# Side-chain swaps in a minibinder against a butyrophilin

The starting design is a 71-residue helical minibinder that sits against butyrophilin subfamily 3 member A2-like, from Eutheria, mainly through its first and third helices.

Target sequence: MEDCCRGFLLSHLSYLLLLFQLPAGGSAEEFIVIGPSEPIVAVLGGDITLPCRVSPVMDVENMELRWFRSKFSEAVFIYQNQREQREEQLAQYRGRTSLVKDFLTQGEAAVRIHNVQAFDNGLYTCFFRKGIFYEEAGLELKVAGGLLMYI

Starting design: DEIKELFDEVFQLIREFRKNPKDKEIFKKLKKKLKELKEKAKVDPKAKEYFEYLMKVGGFIIIIIPIILSQ

In silico complex, binder last:
């Protein structure tokens, strides 16, 4: 009665496969998100870009994209339904940020921050979601004083 | 706001659980806080929006958790 033993093993394996389908990668629909390898340095009052990309290369134009600070709701920029979602973004970033869209079809996206302030210094997370699947990467922005750079 | 803070806490626990799916303490905290958010979603429209969003972004983890919560 190999069907009885095979059915038990397949049921147990199916449960284990559900547990191992966590986002360590492995399905054809999965991707990873890659941020900068080094901290990004911006000058106080200047402009800067916070880039992220996916691997393998794919079009991310229809994904939900977010850059956020320490908490998911602390949104620097939200791109959803091919549009900026300004109402859910932190007030200190509204009107100071834009999405660099030049290479979305190649899996590259970046948020441009204008008029960088001291409070922009620190850690950011970029988040890419396609359906129920998402991945993220961390990046660091270091804000240097403009005056100190001329000494 | 209290609802946004609860949502951020739940999402952070999802991120931690994804990295350590065998950690029973992370799972216990996630279950507790997700139930708390679910209860608030019954009466608060913003909590309902947040809860529904979590069901979209949680991947396989978040699919299993609603089943557990329905017990």
């Amino acid at each position: 009665m190999e069907d009885c033993c095979r059915g038990f093993l397949l049921s147990h394996l199916s449960y284990l496969l559900l547990l191992f389908q966590l986002p360590a990668g492995g399905s054809a629909e999965e991707f990873i998100v890659i941020g900068p390898s080094e901290p990004i340095v911006a000058v106080l009052g200047g402009d800067i870009t916070l880039p992220c990309r996916v691997s393998p290369v794919m079009d991310v134009e229809n994904m939900e994209l977010r850059w956020f600070r320490s908490k998911f709701s602390e949104a620097v920029f939200i791109y959803q339904n091919q549009r900026e979602q300004r109402e859910e973004q932190l007030a200190q970033y509204r009107g100071r940020t834009s999405l660099v869209k030049d290479f979305l079809t190649q899996g590259e996206a970046a948020v441009r921050i204008h008029n960088v302030q001291a409070f922009d210094n620190g850690l950011y997370t970029c988040f890419f979601r396609k359906g129920i699947f998402y991945e993220e990467a961390g990046l660091e922005l270091k804000v240097a004083g403009g005056l100190l750079m001329y000494i | 706001d209290e609802i946004k803070e609860l949502f951020d806490e739940v999402f952070q626990l999802i991120r931690e659980f994804r990295k350590n799916p065998k950690d029973k303490e992370i799972f216990k905290k996630l279950k507790k806080k997700l139930k708390e958010l679910k209860e608030k979603a019954k009466v608060d429209p913003k909590a309902k929006e947040y809860f529904e969003y979590l069901m979209k972004v949680g991947g396989f983890i978040i699919i299993i958790i609603p089943i557990i919560l329905s017990q």

On binder helix 1, Asp8 hydrogen-bonds to target Ser73, Phe11 rests among three target aromatic rings, and Arg15 and Arg18 form salt bridges with target Glu136 and Glu135, respectively. On helix 3, Lys46 pairs with target Glu88, and Tyr53 hydrogen-bonds to target Glu64. Helix 4 touches target Gln21 through Phe60.

All structures and binding changes described here are computed predictions, and none has been checked by measurement. Each trial makes one swap in the best binder so far, called the incumbent, and is judged against it.

1. R18K, in helix 1, is predicted to leave binding about the same, so the incumbent stays. Arginine packs against target Tyr134, hydrogen-bonds to both its backbone and its side chain, and pairs with target Glu135. In a shifted pose, lysine keeps all of this except the side-chain hydrogen bond, suggesting that either long, positive residue can serve here.

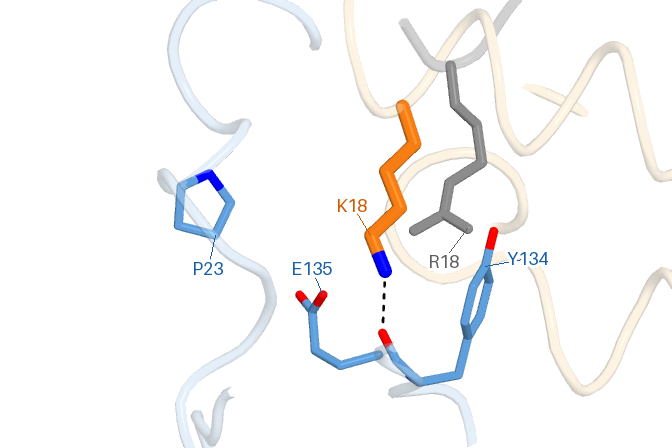
R18K beside target Tyr134 and Glu135, with the old side chain in gray, the new one in orange and target residues in blue. Dashes in these pictures mark polar contacts in a single prediction; the text counts only contacts that most of the models share.

2. D8Q, also in helix 1, is expected to hurt binding badly and is dropped. Aspartate lies against target Lys71 and Ser73, hydrogen-bonding to the serine's backbone and side chain. The glutamine variant cannot be placed reliably, so its contacts are unknown. A longer, neutral side chain may be unable to reproduce that close fit to the target loop.

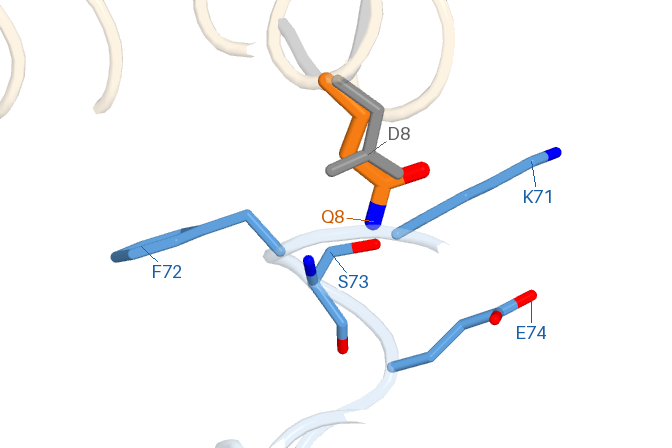
D8Q overlaid on the earlier design's pose, near target Lys71, Phe72 and Ser73.

3. With Y53W in helix 3, the design is predicted to bind worse, and tyrosine stays. Tyrosine touches target Glu64 and Phe72 and hydrogen-bonds to the glutamate. Tryptophan keeps Phe72 and reaches target Phe127, while binder Val57 gains contact with target Tyr134. The added packing apparently does not repay the loss of Glu64.

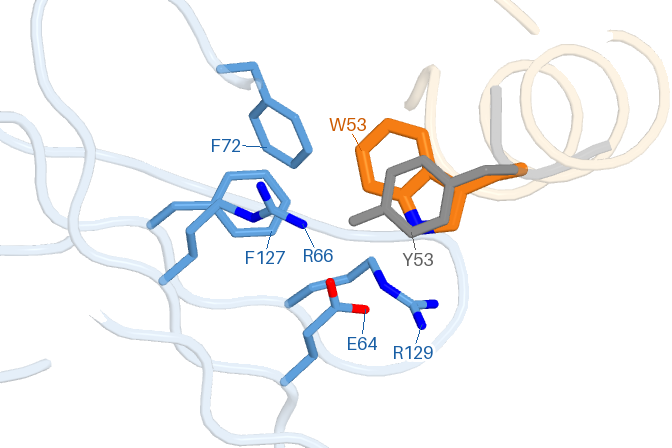
Y53W among target Glu64, Phe72 and Phe127.

4. R18T is predicted to bind far worse and is rejected. Threonine only grazes target Tyr134, with none of arginine's hydrogen bonds and no salt bridge to target Glu135. Since lysine is tolerated here, the likely cause is lost reach, lost charge or both.

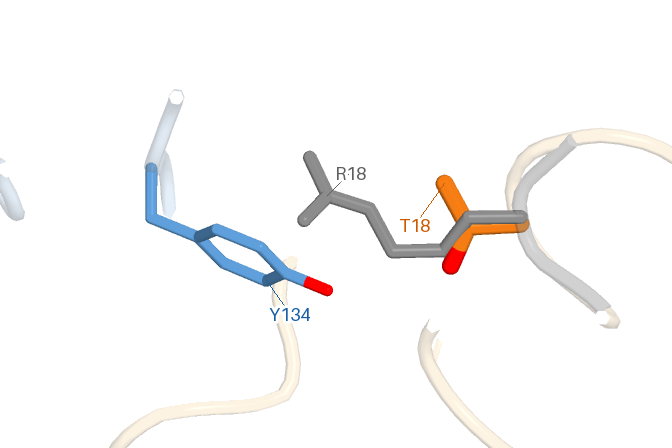
R18T near target Tyr134, with the old binder overlaid on the new pose.

5. F11V, in helix 1, is expected to hurt and is set aside. Phenylalanine contacts target Phe72, Phe127 and Tyr134, whereas valine reaches only Phe72. The pose shifts, and binder Pro21 leaves target Leu22. A short, branched side chain seems too small to span this aromatic patch.

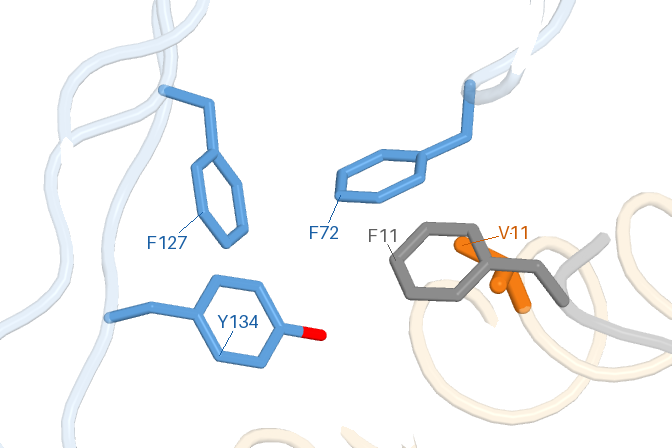
F11V facing target Phe72, Phe127 and Tyr134.

6. Predicted binding is essentially unchanged by F60T in helix 4, and the swap is not kept. Phenylalanine rests on target Gln21, while threonine rests on neighboring Leu22, which loses its contact with binder Pro21. The large ring appears dispensable here.

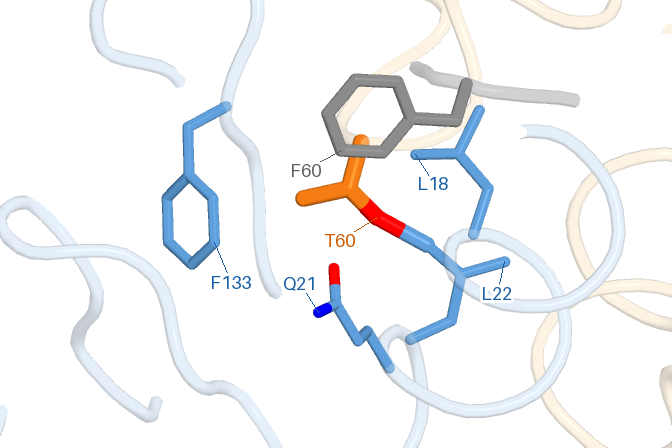
F60T near target Leu18, Gln21 and Leu22.

7. R18S is expected to hurt severely, so arginine remains. Serine makes no lasting contact with the target, giving up both Tyr134 and Glu135, and binder Pro21 again parts from target Leu22. As with threonine, a small hydroxyl side chain seems unable to cross the gap that arginine and lysine bridge.

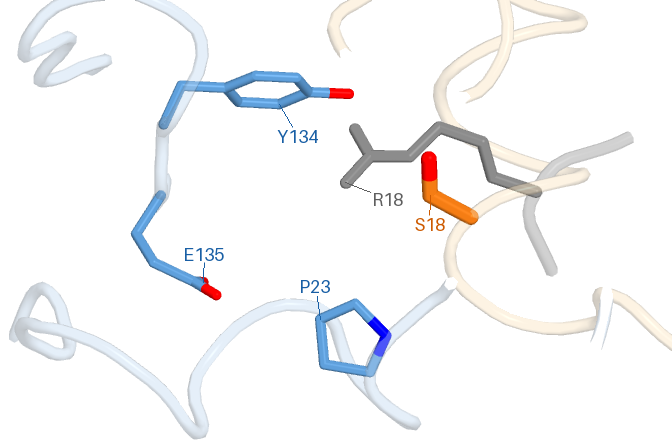
R18S with target Pro23, Tyr134 and Glu135.

8. The D8Y variant is predicted to bind much worse and is discarded. Tyrosine lies against target Phe72 and Ser73 and hydrogen-bonds to target Glu88, but aspartate's bonds to Ser73 are gone and the pose moves. Binder Arg15 gains target Phe72, and binder Lys19 pairs with target Glu136. Meanwhile, binder Lys4 and Phe7 lose target Ser73 and Phe72, respectively, and binder Arg18 loses its bond to the side chain of target Tyr134. The bulky ring probably unseats helix 1, at a cost the new contacts cannot cover.

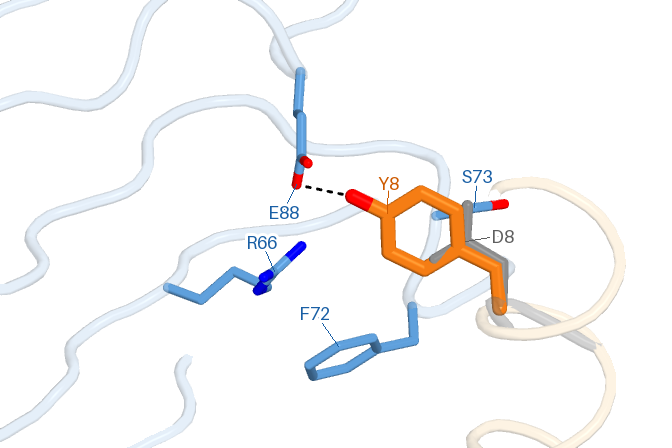
D8Y near target Phe72, Ser73 and Glu88, with the old binder overlaid on the new pose.

9. I61L, in helix 4, is expected neither to help nor to hurt, and the incumbent stands. Neither side chain holds a steady contact with the target, so exchanging these similar hydrophobic residues presumably matters little to the interface.

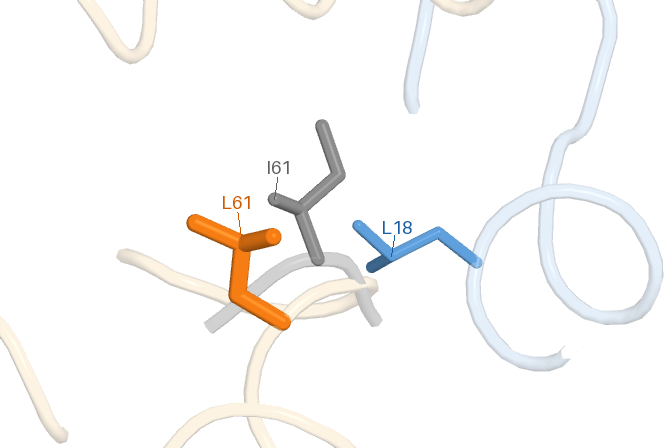
I61L and target Leu18, with the old binder superposed on the new pose.

10. F60N is predicted to bind about as well as the incumbent and is not adopted. Like threonine, asparagine touches target Leu22 where phenylalanine touches Gln21. A second tolerated polar residue suggests that this position has little need for hydrophobic bulk.

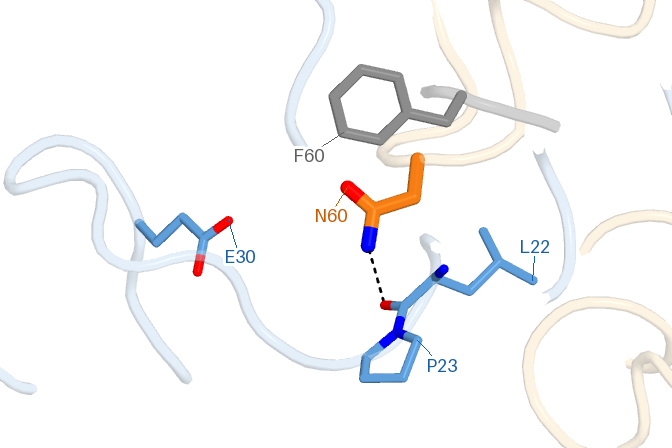
F60N near target Leu22 and Pro23, with the old binder overlaid on the new pose.

11. F11M is predicted to bind better and becomes the incumbent. Methionine meets the same target residues as phenylalanine, namely Phe72, Phe127 and Tyr134, so the contacts alone do not explain the gain. Its flexible, sulfur-containing chain may settle among the rings more easily while supplying the reach that valine lacks.

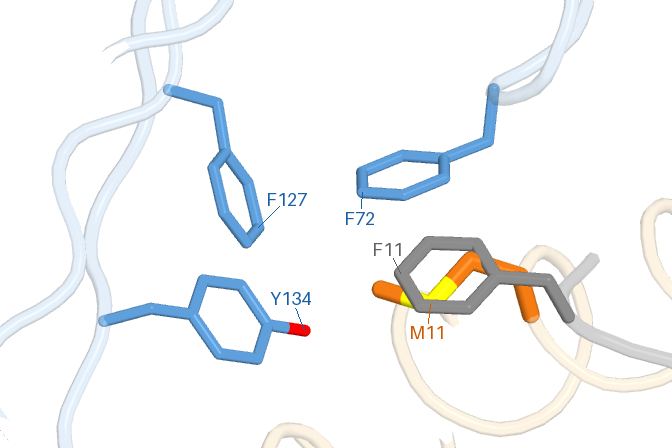
F11M facing target Phe72, Phe127 and Tyr134.

12. K56R, in helix 3 of the new incumbent, makes little difference to predicted binding and is not kept. Lysine only brushes target Arg129, Gly131 and Ile132. Arginine brings its positive charge close to that of Arg129, the pose shifts, and binder Ile64 loses target Leu18. These changes look unfavorable but apparently cost little.

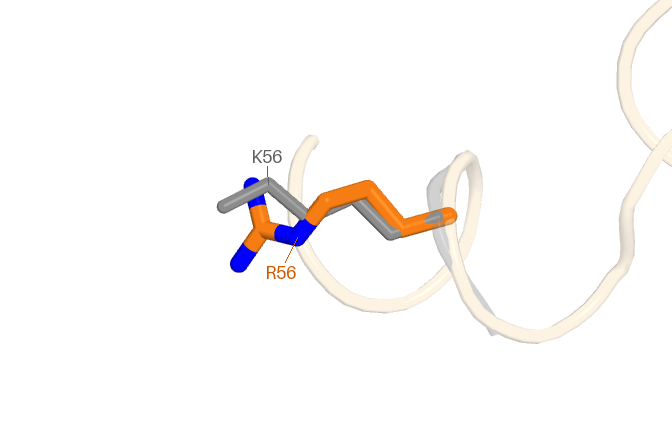
K56R with the old binder overlaid on the new pose and no target residue near enough to draw.

13. With E49D, also in helix 3, predicted binding stays level, and glutamate is retained. Glutamate sits near the similarly charged target Glu88, while the shorter aspartate makes no stable contact. Separating like charges can be useful, but this repulsion seems too weak to matter.

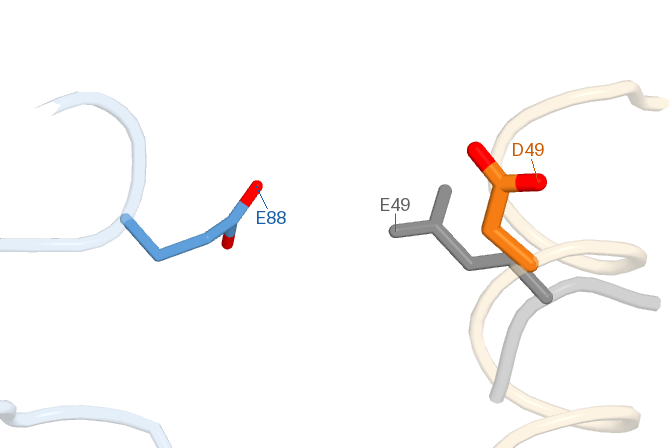
E49D beside target Glu88.

14. Y50A is expected to have little effect, leaving the incumbent in place. This helix 3 tyrosine only skims target Glu88, and alanine has no lasting target contact. That a whole ring can go suggests it contributes little to the interface.

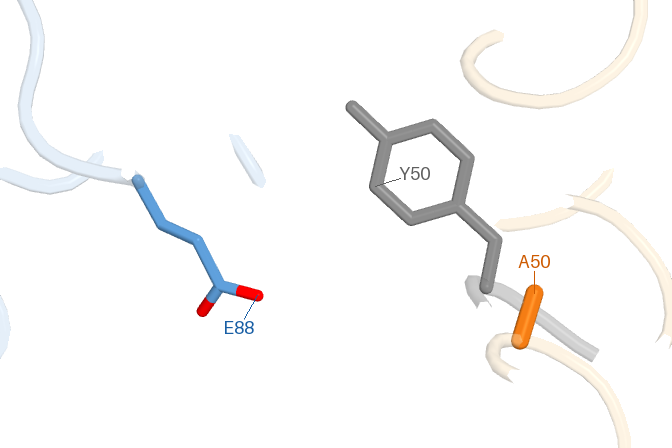
Y50A beside target Glu88.

15. Y53D is expected to hurt greatly and is rejected. Aspartate loses tyrosine's hold on target Glu64 and Phe72. The pose shifts, binder Met11 leaves target Tyr134, and binder Lys56 gains a backbone hydrogen bond with target Arg129. Tryptophan at least preserves aromatic packing, which may explain its smaller penalty. Aspartate's charge may also be unwelcome near Glu64.

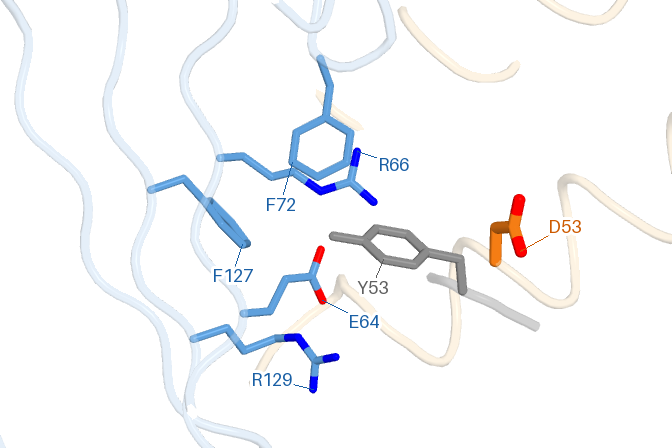
Y53D among target Glu64, Phe72 and Arg129.

16. F60Y leaves predicted binding much as it is and is not carried forward. In the current incumbent, phenylalanine lies against target Leu22, and tyrosine does the same. Binder Gln71 also picks up target Ser11, without evident benefit. Position 60 again seems indifferent to side-chain chemistry.

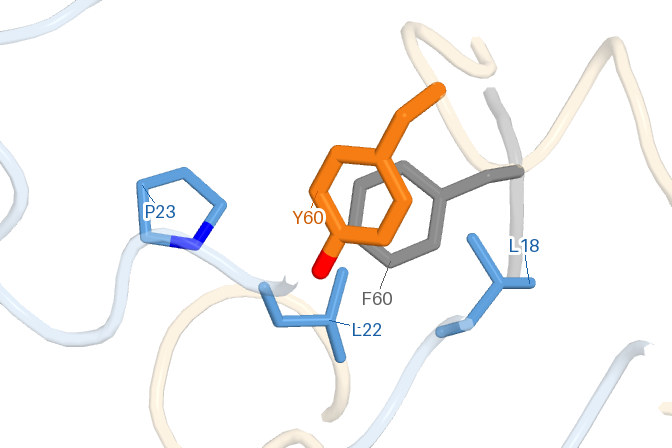
F60Y near target Leu18, Leu22 and Pro23.

17. R18K, now made alongside Met11, is expected to help and gives the new incumbent. Both arginine and lysine pack against target Tyr134, hydrogen-bond to its backbone and pair with target Glu135, so the contacts do not account for the improvement. Unlike in trial 1, arginine already lacks the bond to the Tyr134 side chain, so lysine may have less to lose. A swap that is neutral in one background can fare differently in another.

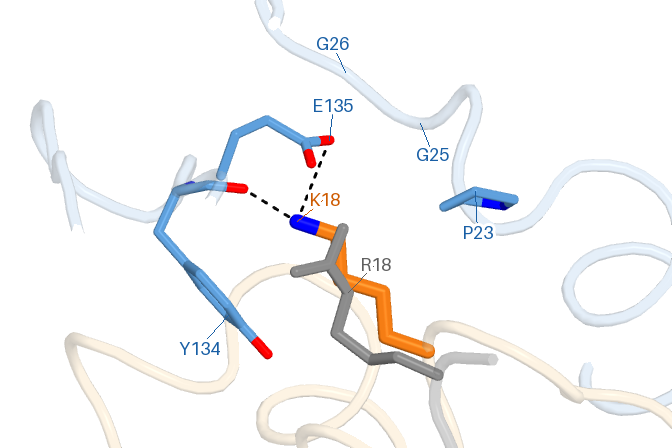
R18K with target Pro23, Tyr134 and Glu135.

The best design overall carries F11M and R18K. It is predicted to bind better than the start, and its interface is modelled with confidence.

Final design: DEIKELFDEVMQLIREFKKNPKDKEIFKKLKKKLKELKEKAKVDPKAKEYFEYLMKVGGFIIIIIPIILSQ

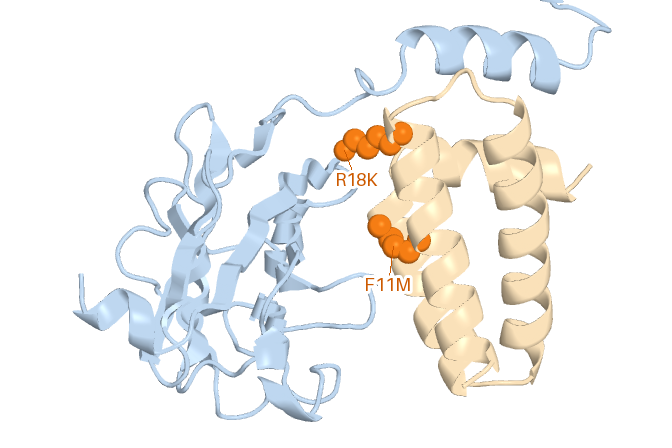
The whole final complex, with the target in pale blue, the binder in pale orange and the side chains changed by F11M and R18K as orange spheres.

The predictions favor a binder anchored at positions 8, 11, 18 and 53. Position 8 does best with a short aspartate that hydrogen-bonds to target Ser73. Position 11 favors a hydrophobic side chain long enough to reach target Phe72 and Phe127, with methionine ahead of phenylalanine. Position 18 favors a long, positive residue that meets target Tyr134 and Glu135, with lysine preferred once Met11 is present. Position 53 favors tyrosine, which offers a ring to target Phe72 and a hydroxyl to target Glu64.

In the final model, binder Arg15 and Lys19 also pair with target Glu136, binder Lys46 pairs with target Glu88, and binder Ile64 and Ile68 lie against target Leu18 and Tyr15, although no trial tests their importance. Binder positions 49, 50, 56, 60 and 61 tolerate the swaps tried without predicted gain. The predictions argue against enlarging Asp8, putting a short residue at position 11 or a small neutral one at position 18, and giving up the combination of ring and hydroxyl at position 53.